Interviewer: The target is the DUF2158 domain-containing protein from Hymenobacter montanus.

Target sequence: MTMFAVGDTVKLKSGSPVMTVAEVEGDEVVCIWFDKSQQNKQRFPAATLIKNKPRTGSSTIVPIRPPSRHSY

Starting binder: MSSKEKKIARLLKAKERAKELMPDASPKVVEAVGEIIEKNPDRAVELLKKLIEEAPTEKDKAALINAQAYIALVLEEADD

Modelled complex:
């Protein structure tokens, strides 16, 4: 069983926008997400959620590179 | 305007919106969120989670959760 904590980002296993865990209540998890600028809040069974992984597998701080192929 | 400048402008707009979601948060908390968004946008979700874990009051915690949710959306859209 995946453990969730307040502040985690999650998605539904079936697919969804990213959501943030606001509360964990036994086997239910309260999540908040935005649809453009509209805040939505809903409870989901913990079994329907997975932790959202950012695309950061090996990504570090985005390097500051000089613009373009015109090296100076 | 370049793609990077557009992302920065979008994040600055999101910073202002996130502050609106934290009207009762401590000034120190609001400042920390703003600095994260400006200085470390790629790690903002990770760093905000740490602020949530360390929040001194329930009001700060609730505010940070709202900010986290909005910033996570903004960053996901920026990646696409």
């Amino acid at each position: 069983m995946t453990m969730f904590a307040v502040g985690d980002t999650v998605k539904l296993k079936s697919g969804s926008p990213v959501m943030t865990v606001a509360e964990v209540e036994g086997d239910e998890v309260v999540c908040i997400w935005f649809d453009k600028s509209q805040q939505n809040k809903q409870r989901f069974p913990a079994a329907t959620l997975i932790k959202n992984k950012p695309r950061t597998g090996s990504s570090t701080i985005v390097p500051i590179r000089p613009p373009s192929r015109h090296s100076y | 305007m370049s793609s990077k400048e557009k992302k920065i402008a979008r994040l600055l707009k999101a910073k202002e919106r996130a502050k609106e979601l934290m009207p009762d948060a401590s000034p120190k908390v609001v400042e920390a969120v703003g600095e994260i968004i400006e200085k470390n946008p790629d790690r903002a979700v990770e760093l905000l989670k740490k602020l949530i874990e360390e929040a001194p009051t329930e009001k700060d915690k609730a505010a940070l959760i709202n900010a986290q949710a909005y910033i996570a959306l903004v960053l996901e859209e920026a990646d696409d």

Designer: All structures and binding effects discussed here are predicted by computation, not measured in a laboratory.

Interviewer: The first round makes D42E, A69H and A72I in the binder. What happens?

Designer: Predicted affinity decreases sharply, and no reliable complex emerges. On the binder's helix 4, A69 lay against target I32 and F34, its backbone hydrogen-bonded to T20, while A72 touched V18. Larger side chains may not fit there, though the three substitutions cannot be separated.

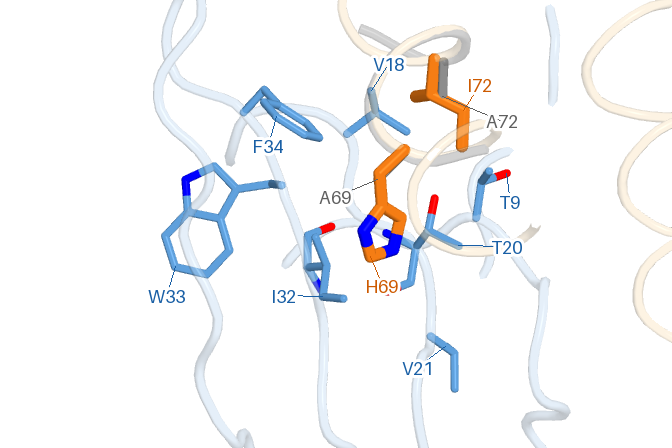
A69H and A72I overlaid on the earlier pose near target V18, T20, I32 and F34, with old side chains gray, new ones orange and target residues blue. Only one of the repeated predictions is pictured each time, with dashes for its possible hydrogen bonds; the text counts only contacts that most of the models share.

Interviewer: What about L21R, K49Q and L73I?

Designer: Predicted affinity decreases steeply, leaving the pose uncertain. Binder L21 and L73 rested on target F34, and K49 formed a salt bridge with target D8. Putting a charge beside the aromatic ring or removing that ion pair could each be costly.

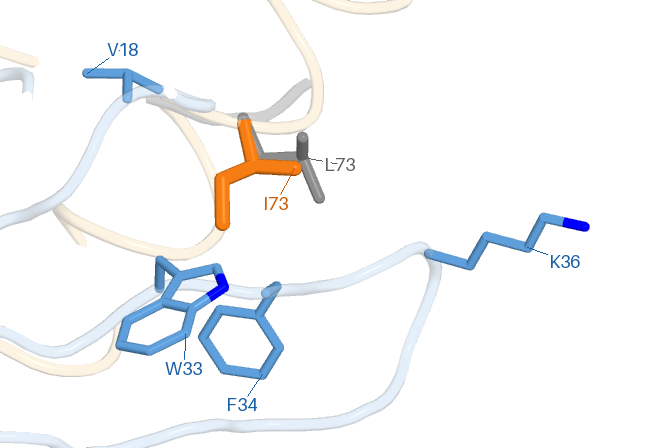
L73I overlaid on the earlier pose, with target V18, F34 and K36.

Interviewer: And I52L, Y70V and L73F?

Designer: Predicted affinity decreases. Binder L52 meets target V6 and V70 stays on F34, but F73 only grazes F34 and K36. Binder A69 also loses its hydrogen bond to target T20, and A72 leaves V18, suggesting that helix 4 sits less snugly.

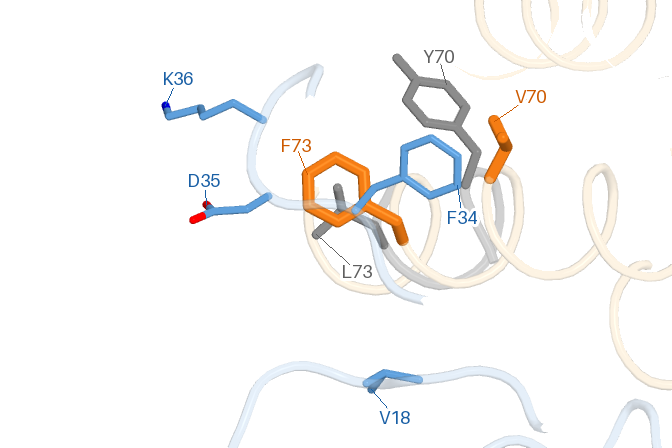
L73F and Y70V with target V18, F34 and K36.

Interviewer: How do K49E and L73E fare?

Designer: They decrease predicted affinity. On helix 3, E49 puts a negative charge beside target D8, where lysine made a salt bridge, so repulsion is a plausible cause. E73 still touches target F34, but binder E76 loses its salt bridge to target K11.

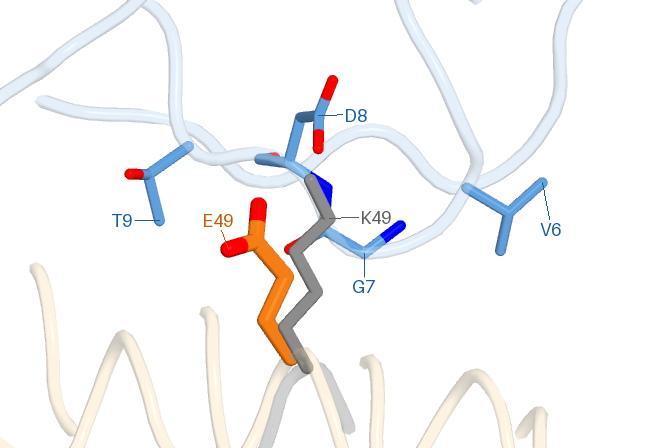
K49E with target G7, D8 and T9.

Interviewer: What does Y70L do alone?

Designer: Predicted affinity is essentially unchanged. Leucine covers target F34 as tyrosine did, so an aromatic ring seems unnecessary here. Binder V45 and Q68 gain contact with target T9, without evident benefit. The starting binder remains the best design so far.

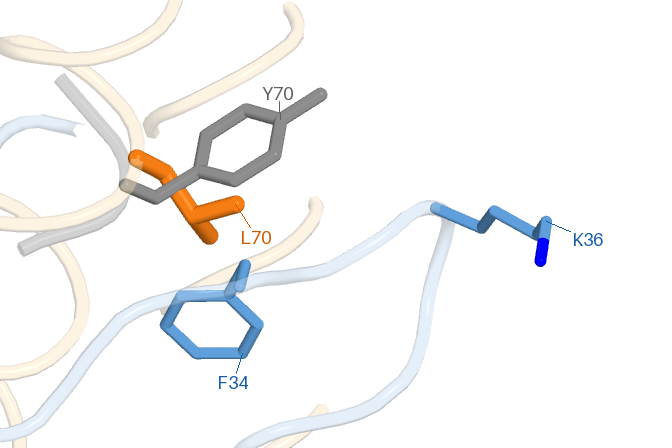
Y70L with target F34 and K36.

Interviewer: Suppose Y70L comes with M1S and L73Q.

Designer: Predicted affinity increases, and all three are kept. Where L73 simply touched target F34, Q73 lies against both V18 and F34 and hydrogen-bonds to the F34 backbone. Since Y70L alone was neutral and position 1 makes no lasting contact, glutamine's reach and polar tip are the likeliest explanation, though L73Q is not isolated.

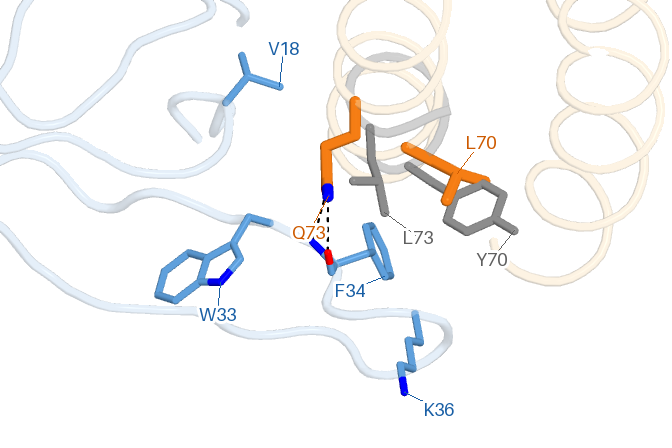
L73Q and Y70L with target V18, W33 and F34.

Interviewer: What comes of A69S, L70T and A72R?

Designer: A large decrease in predicted affinity, with no dependable pose. The old residues formed a nonpolar face against target V18, I32 and F34. Two hydroxyls and a bulky, charged arginine probably suit that surface poorly.

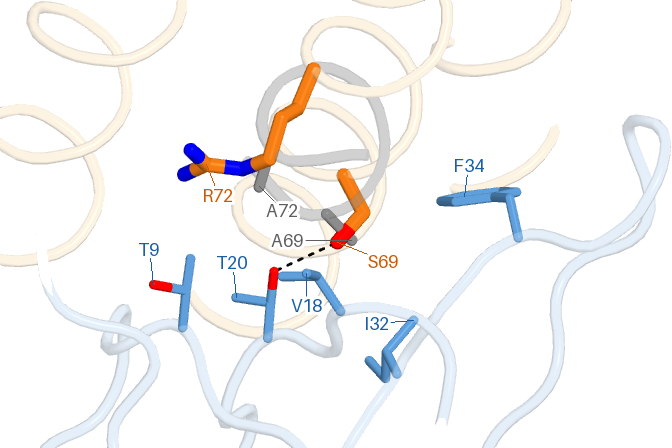
A69S and A72R with target V18, T20, I32 and F34.

Interviewer: And K15R, E16D and E53A?

Designer: Predicted affinity increases, making this the best design so far. These positions, on helices 1 and 3, have no steady hold on the target before or after, so the contacts do not explain the gain.

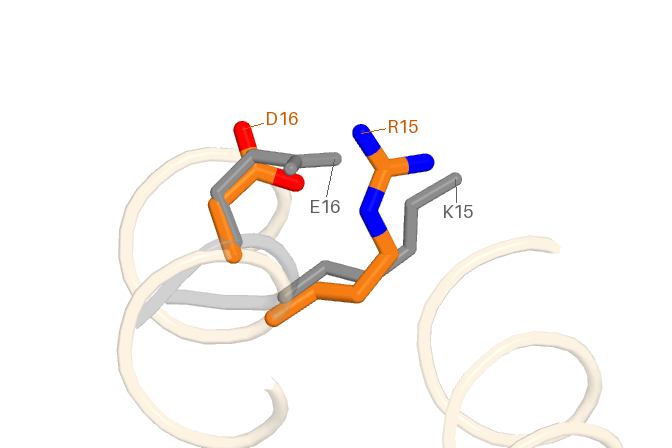
K15R and E16D, with the old binder overlaid on the new pose and no target residue near enough to draw.

Interviewer: What is the effect of Q68T?

Designer: It decreases predicted affinity. On helix 4, Q68 hydrogen-bonded to the backbone of target G7 and lay against T9 and T20. Threonine keeps only T20, presumably because it is too short to reach across. Binder N66 also leaves target F34, although Q73 picks up W33.

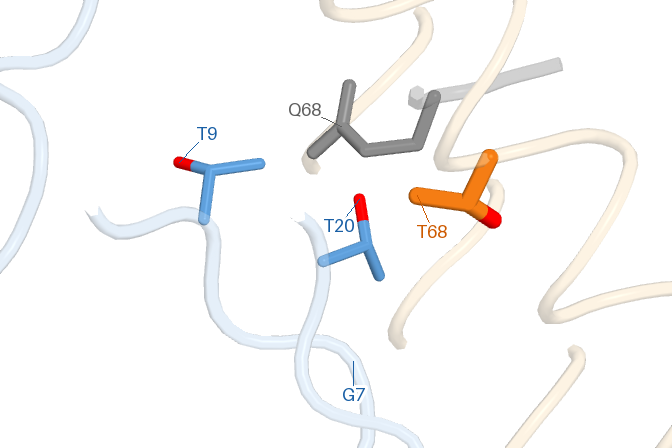
Q68T with target G7, T9 and T20.

Interviewer: How about V45T and E58R?

Designer: Predicted affinity increases, and both carry forward. T45 brushes target T9 as lightly as valine did, and position 58 stays out of steady contact. The pose shifts, however, bringing binder K4, I8 and D42 against V62, I64 and I61, respectively, near the target's C-terminus. Those contacts might help, but neither substitution makes them directly.

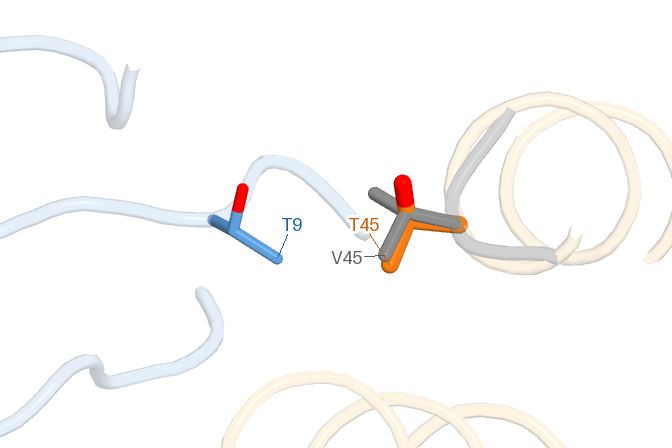
V45T with target T9, the old binder overlaid on the new pose.

Interviewer: Where do D42L, A69Y and L70V lead?

Designer: To a sharp decrease in predicted affinity, and the binder has no convincing placement. D42 had touched target I61, and L70 F34. I suspect tyrosine most, since it must fit where A69's methyl group met target I32 and F34. Still, every substitution at 69 has come with others.

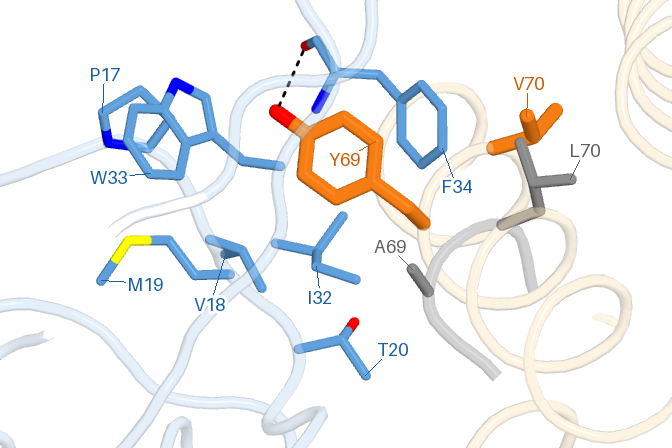
A69Y and L70V with target V18, T20, I32 and F34.

Interviewer: What about K13A, V29I and E54K?

Designer: Predicted affinity holds about level, and they are not adopted. None of these positions engages the target in either version. Binder K4 and D42 let go of target V62 and I61, which suggests those contacts matter little.

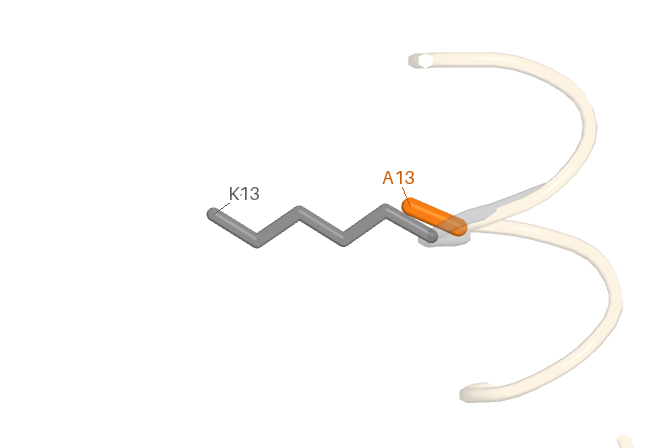
K13A, with no target residue close enough to show.

Interviewer: What does Q68T do in the best design so far?

Designer: Predicted affinity decreases here too. Threonine retains target T20 but gives up T9 and the hydrogen bond to G7, while binder I8 and I52 lose target I64 and G7, respectively. The same local loss in two backgrounds supports a need for glutamine's reach.

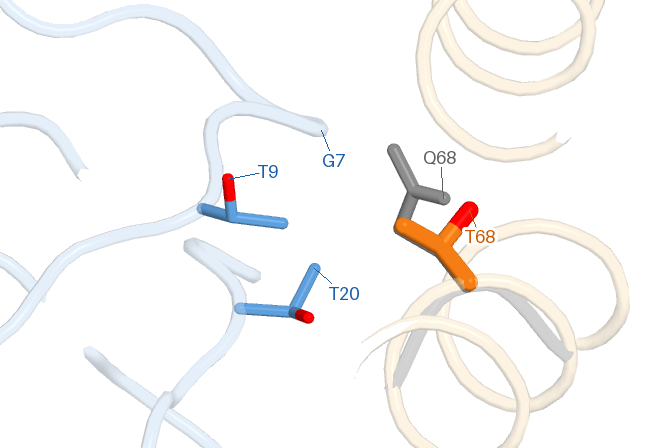
Q68T beside target G7, T9 and T20.

Interviewer: And L47G with A63N?

Designer: The pair decreases predicted affinity. Neither position contacts the target steadily, yet the pose moves. Binder E76 gains a hydrogen bond to the backbone of target V18, while the contacts with target I61, V62 and I64 disappear. Glycine and asparagine favor helices less than leucine and alanine, so helices 3 and 4 may be less stable.

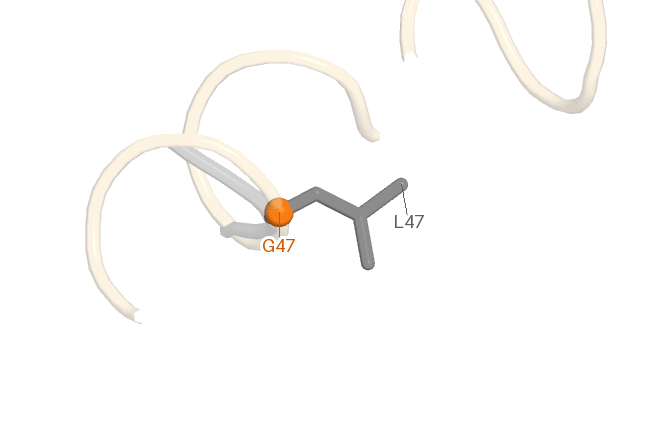
L47G, with no target residue within drawing range.

Interviewer: What happens with D42F?

Designer: Predicted affinity increases, and the substitution stays. In this binder loop, aspartate touched target I61, whereas phenylalanine finds no steady partner. Binder K4 and I8 also lose target V62 and I64. The contacts leave the gain unexplained, but that part of the target appears dispensable.

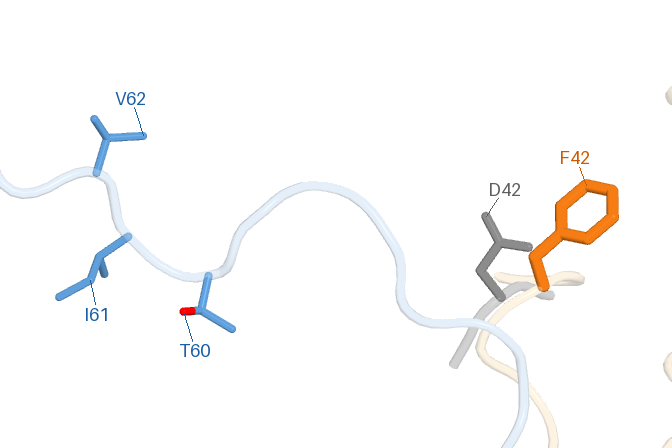
D42F with target T60, I61 and V62.

Interviewer: How does Q68N compare?

Designer: Predicted affinity decreases. Asparagine preserves the hydrogen bond to target G7 and the contact with T20, but loses T9. The hydrogen bond alone thus seems insufficient: both shorter replacements miss T9, which glutamine's extra length covers.

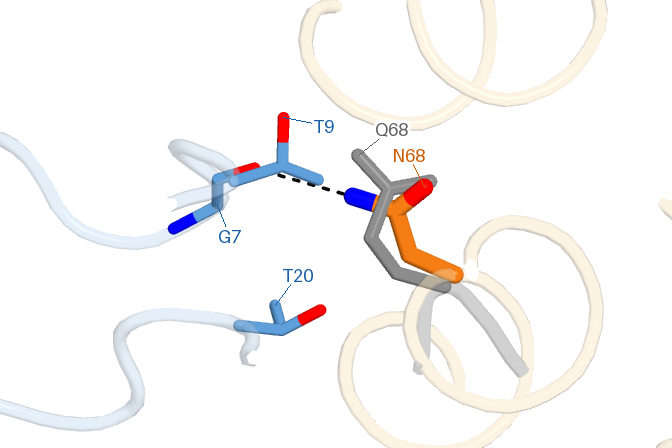
Q68N with target G7, T9 and T20.

Interviewer: And A72K?

Designer: Predicted affinity decreases greatly, and no trustworthy pose remains. Alanine sat against target V18, where a long, charged lysine probably cannot be accommodated. This single substitution shows how sensitive position 72 is, consistent with the earlier rounds containing isoleucine or arginine there.

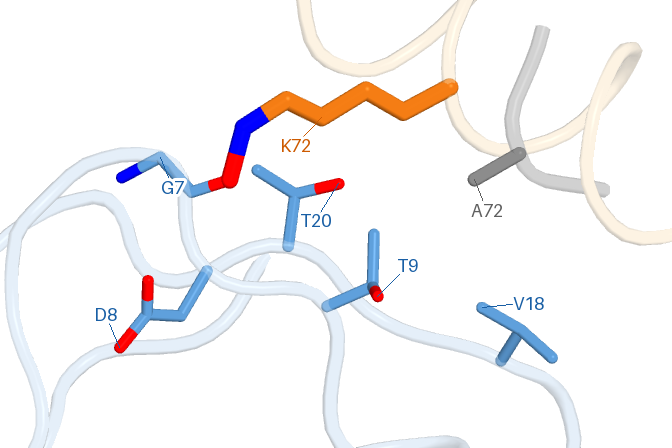
A72K with target T9, V18 and T20.

Interviewer: Which design comes out best overall?

Designer: The one carrying M1S, K15R, E16D, D42F, V45T, E53A, E58R, Y70L and L73Q. Its predicted affinity is far above the starting binder's, and its interface is modelled with confidence.

Final sequence: SSSKEKKIARLLKARDRAKELMPDASPKVVEAVGEIIEKNPFRATELLKKLIAEAPTRKDKAALINAQALIAQVLEEADD

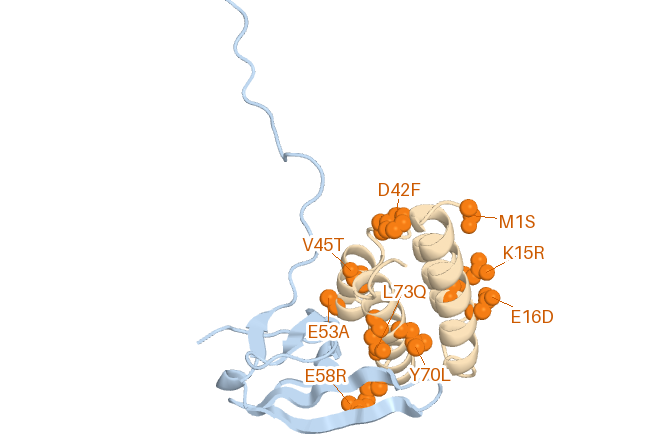
The whole final complex, with the target pale blue, the binder pale orange and side chains that differ from the start as orange spheres.

Interviewer: So what does this target want from a binder?

Designer: The predictions favor a helix lying close against the target's strands, with small alanines at binder positions 69 and 72 facing target I32, F34 and V18. Around them, nonpolar L21 and L70 cover target F34, while I52 and I65 meet V6. Glutamine suits position 68, spanning target G7, T9 and T20, and apparently 73, where it combines packing with a hydrogen bond to the F34 backbone. Binder N66 hydrogen-bonds to target Q39, and complementary charges pair binder K49 with target D8 and binder E76 with target K11.

The predictions argue against bulk or charge at 72, shorter side chains at 68 and, less certainly because substitutions came together, larger residues at 69, negative charge at 49 and glycine within helix 3.